Substitutions in a minibinder against PotA

The target was the bacterial spermidine/putrescine import ATP-binding protein PotA.

Target sequence: MAAVELHSVSKQFGKVWAARNVSLSVNPGEFLSLLGPSGCGKTTTLRLIAGFEQATAGHVYIAGEDVTDRPAFKRNIGMVFQHYALFPHMTVHQNVAFGLRMRGVPKSEIDARVARVLALVRLSGLEDRYHRQLSGGQQQRVALARALVIEPQVLLLDEPLSNLDAKLREEMRVELKQIQQQIGITTVFVTHDQEEALTLSDRVVVMNHGEIVQQGSPIEVYERPAHSFVAGFIGQSNLFRGHVVGQEDGLTRVRAESGLSVLARTDPPVAPGSRVLVVIKQSRVRIGASDAASNVFTASLEFVNYLGPTVQYLCKVGEARLAASLSNETGAPAFRPGERVILSWRPEDCLLLKE

Starting binder sequence: DPEEAYKILEKLFDKYDMEKVNDFLQIVKIYLDEGKKSFDEVMEIVEKQKELSKFVKENLSEEKLERLKKAYEKGDIEEFQLAFYKELLK

Structure prediction before any mutation:
């Protein structure tokens, strides 16, 4: 039995469909992320699960019960908002205890449960602090504790890390996953940050224009995009259109519209004449000689983007433009604009999406 | 003042079903923070939910709603929350 189910759920605001025919199942104990660009429907979908928005059509189930018309407070959910973390007039203890108090839990049990969840989120000792006395990371930990202390059926996270600096965000990502795994809570996580979705999730759901475009494990969605939108949205890839010319030595040859001719390993082979989108991750393009590559091109280097851990090289091959993203092993770019370089990649690193 | 605000909250716990109070407040805060919907549009969302619609009808007169609309338009979440609590205690 799924912990959360959406059955053909739609939401219309005026003439705009913010969510359209969304069907989704979340397994008990699963960490599922909704990922997509601004306006894709991910936040609306989360609010429909929570009961802060009413579905225009379709049904929402939590733990097998139809909750479509049930108010949020009757859905047994815990929620963490992007910009709304604390009740400003309450201490940490009072903030975390609030949901237990609303449920009439005896004070002695409240104190014990609050102490336990504060230890879980590493806030022991801060019980008497107010909002203004906490760092942004501490405020997010209080919000998480408040959501968890009631022992909800489902934890709903609405971009919970977006207000944190990069270092603290990384630390909180690790901790959030560890907490979720430790208590085994079913989690739905909304983010626009691909790194968060790929590192935290058991399953990633990519949304666009109010619809689910693809879902699967982080590896599946990243390594095997099934839709041109996903291929262009997830990661950093070279994308170009072309058609299949034929087969050569067990490899599929594609002629790009730019004139570039590439070899891809496909199984099964793709039929000649098929129109395809070629997808090559920038990290799979090498600069320099490669013994294993069947795709080898002389290019001129046009631009270097120093990104710190990696360096991105924007290159031109005839009329085609290609990027390579290499590890920054020496602390400086290995190549300069204007240089003639050899680009190479393996046929296994060419993904072909039929158009 | 934290102590005065807490006394207001204690009175609310004595008079109201705080699950409904909190649920209403959470909806308004979400959209106030987002900054894309008017108070009237948010109230349409609230009133589509049967239990919250009943709560609003029973506890928030047109005059109270008009004052809350003005508080909403100021755009301060904390200020709205306090205004809402005070309206419920009048």
């Amino acid at each position: 039995m799924a912990a959360v189910e959406l059955h053909s759920v739609s939401k219309q605001f005026g003439k705009v469909w913010a969510a359209r025919n969304v069907s989704l199942s979340v397994n008990p104990g699963e960490f599922l992320s909704l990922l997509g660009p601004s306006g894709c429907g991910k936040t609306t979908t989360l609010r429909l699960i929570a009961g802060f928005e009413q579905a225009t059509a379709g049904h929402v189930y939590i733990a097998g019960e139809d909750v479509t018309d049930r108010p949020a407070f009757k859905r047994n959910i815990g929620m963490v908002f992007q910009h709304y973390a604390l009740f400003p007039h309450m201490t940490v203890h009072q903030n975390v205890a609030f949901g237990l108090r609303m449920r009439g839990v005896p004070k002695s049990e409240i104190d014990a449960r609050v102490a336990r969840v504060l230890a879980l989120v590493r806030l022991s000792g801060l019980e008497d602090r107010y909002h203004r006395q906490l760092s942004g990371g501490q405020q997010q930990r209080v919000a998480l504790a408040r959501a968890l202390v009631i022992e909800p059926q489902v934890l709903l996270l609405d971009e919970p890390l977006s207000n944190l600096d990069a270092k603290l965000r990384e630390e909180m990502r690790v901790e959030l996953k560890q907490i979720q795994q430790q208590i085994g809570i079913t989690t739905v996580f909304v983010t626009h940050d691909q790194e968060e979705a790929l590192t935290l999730s058991d399953r990633v759901v990519v949304m666009n224009h109010g619809e689910i475009v693809q879902q699967g494990s982080p590896i599946e969605v990243y390594e095997r995009p099934a839709h041109s939108f996903v291929a262009g949205f997830i990661g950093q890839s070279n994308l170009f259109r072309g058609h299949v010319v034929g087969q050569e030595d067990g490899l599929t040859r594609v002629r790009a519209e730019s004139g570039l001719s590439v070899l891809a390993r496909t199984d099964p082979p793709v039929a000649p004449g098929s129109r395809v989108l070629v997808v090559i991750k920038q990290s799979r393009v090498r600069i320099g000689a490669s013994d294993a590559a069947s795709n080898v091109f002389t290019a001129s280097l046009e631009f270097v983007n120093y990104l710190g851990p990696t360096v991105q090289y924007l290159c031109k091959v005839g009329e085609a433009r290609l990027a390579a993203s290499l590890s920054n092993e020496t602390g400086a770019p290995a190549f300069r604009p204007g240089e003639r370089v050899i680009l190479s990649w393996r046929p296994e690193d060419c993904l072909l999406l039929k158009e | 003042d934290p102590e005065e605000a807490y006394k207001i909250l204690e009175k609310l716990f004595d008079k109201y079903d705080m699950e409904k109070v909190n649920d209403f407040l959470q909806i308004v805060k979400i959209y106030l923070d987002e900054g894309k919907k008017s108070f009237d549009e948010v109230m349409e969302i609230v009133e589509k939910q049967k239990e919250l619609s009943k709560f609003v009808k029973e506890n928030l007169s047109e005059e109270k709603l008009e004052r809350l609309k003005k508080a909403y338009e100021k755009g301060d979440i904390e200020e709205f929350q306090l205004a809402f609590y005070k309206e419920l205690l009048k």

All structures and effects on binding described here were computed, and none was measured by experiment.

1. A5F+F13M+L82I was predicted to bind far worse than the starting design, which remained the running best. Binder A5 had rested against target H89, binder F13 had lain against target F98, R101 and M102, and binder L82 had made no consistent contact. The variant could not be placed reliably on the target. Crowding at position 5 or loss of the ring at position 13 may have been responsible.

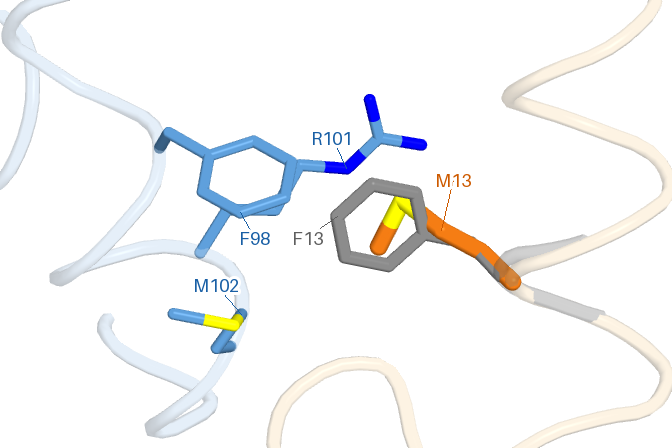
F13M near target F98, R101 and M102, with the variant overlaid on the earlier pose; the old side chain is gray, the new one orange and target residues blue. Here and below, any dashes link polar atoms that lie close in one sampled model; a bond that most other predictions lack is treated as absent in the text.

2. Predicted binding was worse with F13Y+I45L+L82M, and the starting design was kept. The binder adopted a different pose, in which its Y13 lay against target H83, A85, L86 and H131, hydrogen bonding to H131 and the L86 backbone. Binder L45 lacked the contact that I45 had made with target E53, and position 82 remained unengaged. The added hydroxyl may have favored another site, although no single substitution could be blamed.

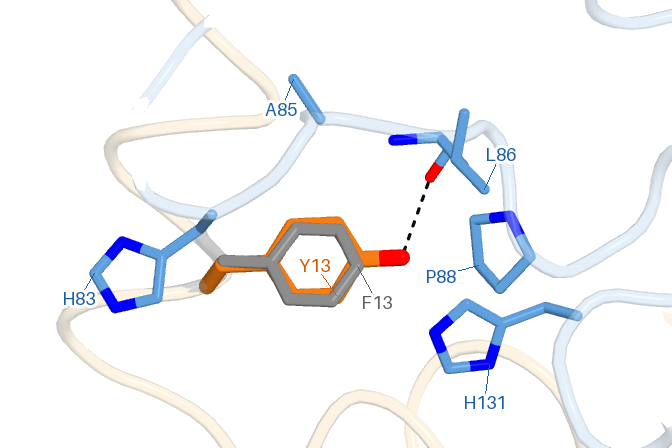
F13Y with target H83, A85, L86, P88 and H131, the old binder superimposed on the new pose.

3. The E19K+D23E design was predicted to bind far worse and was discarded. In helix 2 of the binder, E19 had touched target F73 and M102, while D23 had contacted F73 and hydrogen bonded to the backbone of target A72. No dependable pose emerged for the variant. A longer acid at position 23 could have spoiled that bond, and a lysine at position 19 could have been repelled by nearby target R103.

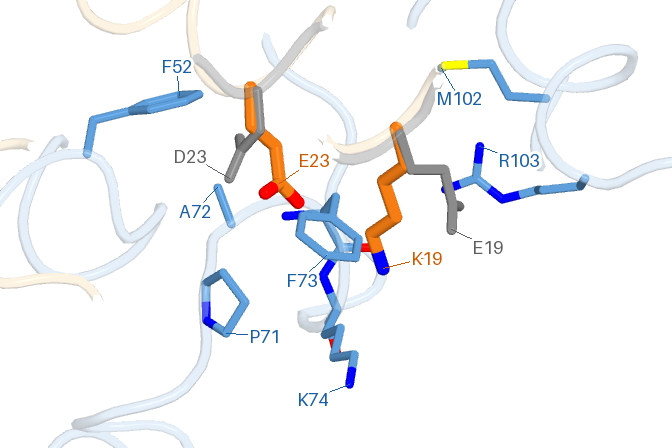
D23E and E19K near target A72, F73, M102 and R103, with the variant overlaid on the earlier pose.

4. E19F+N22Y+Q26M was predicted to bind better and became the running best. All three substitutions were in helix 2. Binder F19 retained contact with target F73 and M102 and also reached R103, while binder Y22 took the place of asparagine against target F98 and M102. Binder M26 stayed against target F52 and F81 but gave up the glutamine's hydrogen bond to target Y84. Larger or less polar side chains probably suited this surface of phenylalanines and methionine, though their separate contributions were unresolved.

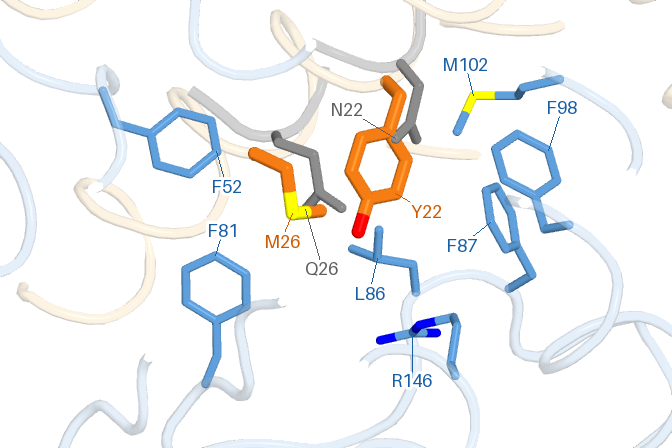
Q26M and N22Y among target F52, F81, F87, F98 and M102.

5. Adding K29L+I30M improved predicted binding again, and both were carried forward. Binder K29 had contacted target F81, whereas L29 only grazed target H83. Binder M30 met the same target residues as the isoleucine: R47, F52 and F81. Elsewhere, binder M26 gained contact with target A85, and binder I77 with target H83. The flexible methionine, or the removal of a charge beside an aromatic ring, may have let the helix settle more closely.

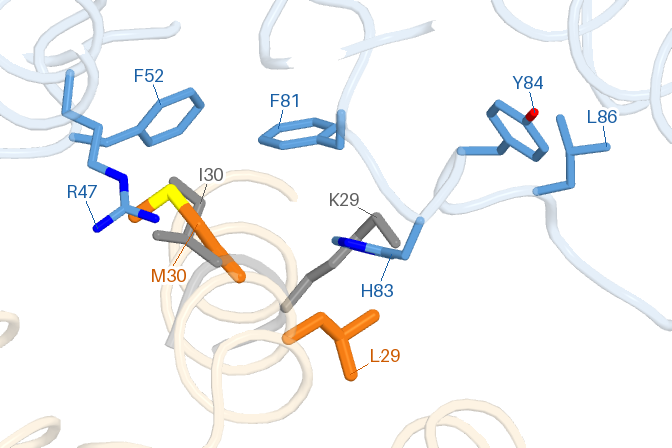
I30M and K29L with target R47, F52, F81 and H83.

6. With F19E+I27N+M30Q, the binder was predicted to bind far worse, so design 5 remained the running best. Binder F19 had covered target F73, M102 and R103, binder I27 had met target F52, and binder M30 had lain against target R47, F52 and F81. The position of the variant on the target was uncertain. Making all three residues polar plausibly removed much of the hydrophobic face of helix 2.

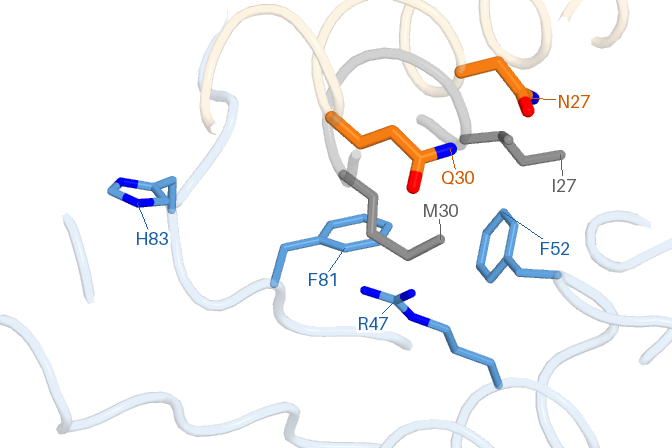
M30Q and I27N near target R47, F52, F81 and H83.

7. M18F+K20Q also gave far worse predicted binding and was not retained. Binder F18 contacted target F98 and M102, just as the methionine had, and binder Q20 lost the lysine's marginal contact with target F73. Hydrogen bonds even appeared from binder Y6 to target R101 and from binder D33 to target H83. These contacts did not account for so large a decline.

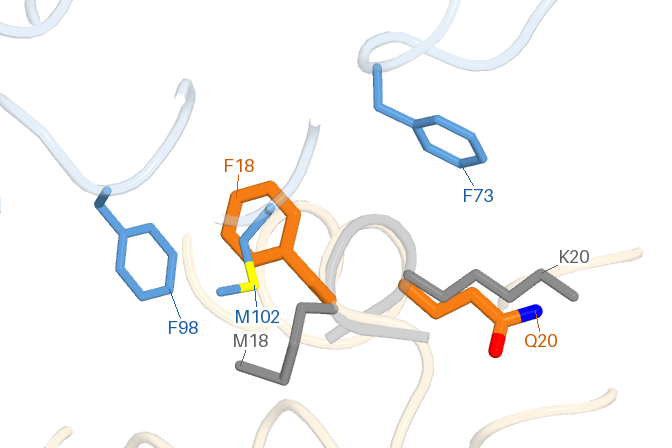
M18F and K20Q beside target F73, F98 and M102.

8. The design carrying F13H+F19R+L25I was predicted to bind far worse, leaving the running best unchanged. Binder H13 only brushed target R101 and M102, and lost the phenylalanine's contact with F98. Binder R19 still met target F73 and M102 but no longer R103, consistent with repulsion between arginines. Binder I25 lost a faint contact with target F87. Binder M26 and I77 also parted from target F52 and H83, respectively, although binder D33 gained a hydrogen bond to H83. Weaker hydrophobic packing was a likely cause.

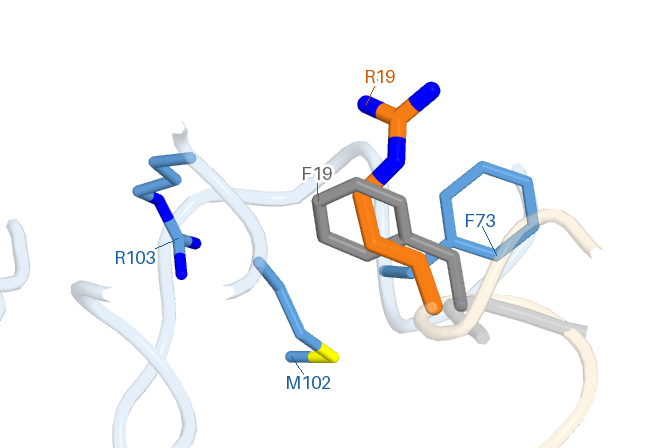
F19R with target F73, M102 and R103.

9. K48E alone was predicted to bind better and gave the next running best. In helix 3, binder K48 had only skimmed target Q54, and in the starting design it had sat close to the like charge of target K11. The glutamate formed a salt bridge with K11, the probable source of the gain. Binder Y31 also gained contact with target E53, and binder D33 a hydrogen bond to target H83, while contacts of binder M26 with target A85 and binder L82 with target H89 lapsed.

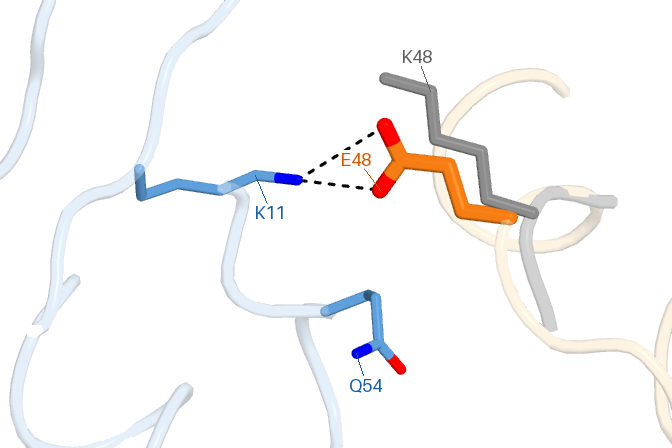
K48E beside target K11 and Q54.

10. I77L left predicted binding about the same and was not adopted. In helix 6, both the binder's isoleucine and its leucine replacement rested against target H83, suggesting little preference between these similarly sized side chains. Binder L9 lost contact with target F98 without evident cost.

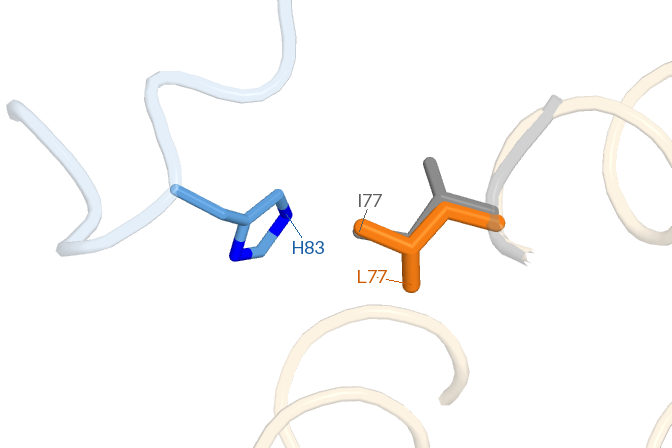
I77L next to target H83.

11. Better binding was predicted for Q49S+Q81L, which replaced design 9 as the running best. In a binder loop, Q49 had hydrogen bonded to the backbone of target G51, whereas S49 lightly touched target Q54 and P71. In helix 6, binder L81 exchanged the glutamine's hydrogen bond to the target L86 backbone for a nonpolar contact with target P88. Binder Y6, K20 and D23 gained contacts with target M90, F73 and A72, respectively, while binder L9 lost target F98. Closer packing may have outweighed the lost hydrogen bonds, but neither substitution was tested alone.

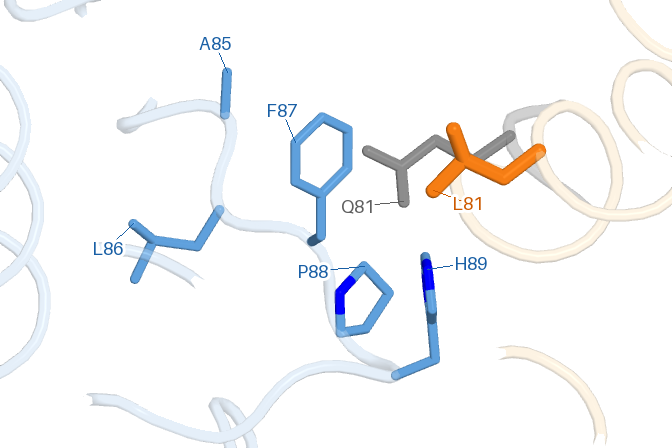
Q81L along target A85, L86, F87, P88 and H89.

12. Y22N+M26Q+E48K, which restored three starting residues, was predicted to bind worse and was dropped. Binder N22 kept target F98 and M102, and binder Q26 kept target F52 and F81, but both lost target F87. At binder position 48, the salt bridge to target K11 gave way to a close pairing of positive charges, and binder Y31 lost its packing against target E53. The result agreed with designs 4 and 9.

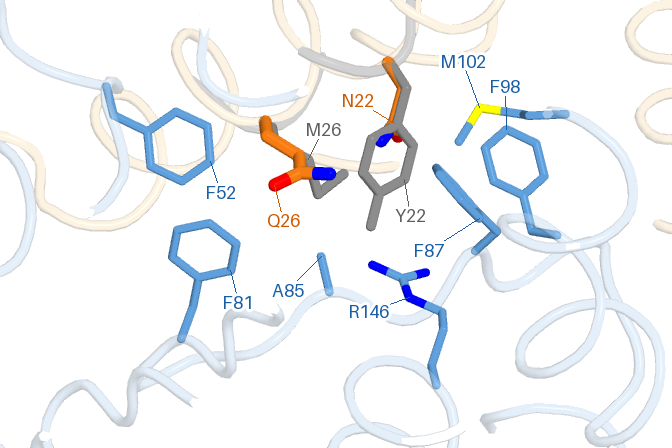
Y22N and M26Q among target F52, F81, F87, F98 and M102.

13. For F13V+D33E+L81F, the prediction was worse binding, and the running best stood. Binder V13 hardly reached target R101 and left F98 and M102, although binder L9 gained contact with F98. Binder E33 still touched target H83 but lacked the aspartate's hydrogen bond. Binder F81 contacted target F87 as well as P88. In helix 1, binder P2 lost target H89, and binder Y6 lost target M90 and its hydrogen bond to R101. The small valine may have left this helix poorly anchored.

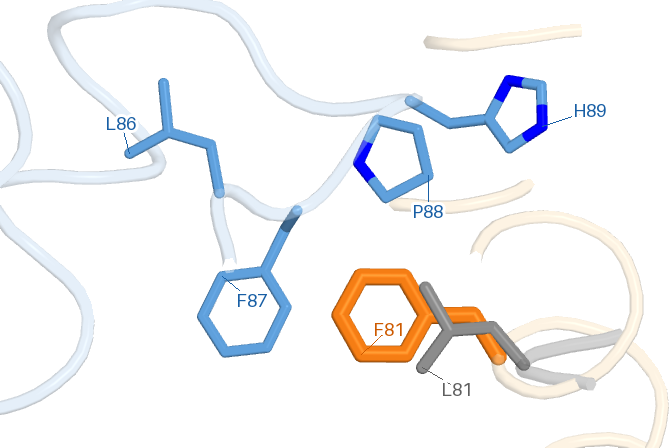
L81F beside target L86, F87, P88 and H89.

Design 11 was the best overall. It carried E19F+N22Y+Q26M+K29L+I30M+K48E+Q49S+Q81L, had a confidently modelled interface and was predicted to bind far better than the starting design.

Final binder sequence: DPEEAYKILEKLFDKYDMFKVYDFLMIVLMYLDEGKKSFDEVMEIVEESKELSKFVKENLSEEKLERLKKAYEKGDIEEFLLAFYKELLK

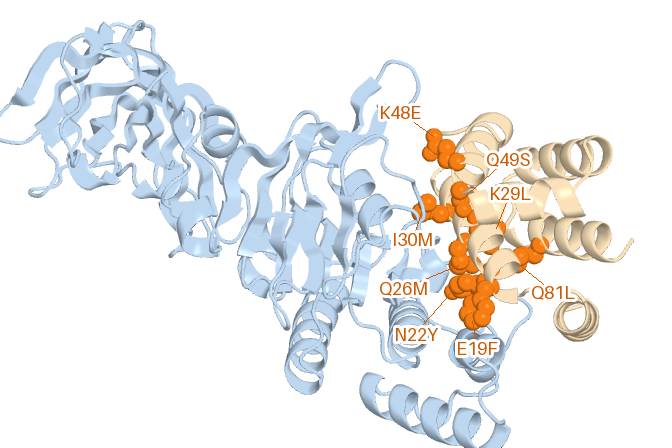
The final complex, with the target pale blue, the binder pale orange and side chains differing from the start as orange spheres.

The predictions favored a broad hydrophobic binder face: aromatic F13, F19 and Y22 over the target patch formed by F73, F87, F98 and M102; aliphatic M26, I27 and M30 over target F52 and F81; and L81 against target P88. Around it they favored acidic binder residues opposite basic target residues, with E48 at K11, the only beneficial substitution tested alone, and the original E10, E34 and E51 at R101, R47 and K74. Short aspartates at binder positions 23 and 33 supplied hydrogen bonds to the target A72–F73 backbone and H83. The predictions disfavored a positive charge at binder position 48 and, on the evidence of combined substitutions only, replacing binder F13, placing a basic residue at position 19, introducing M18F+K20Q, or making the hydrophobic face of helix 2 polar.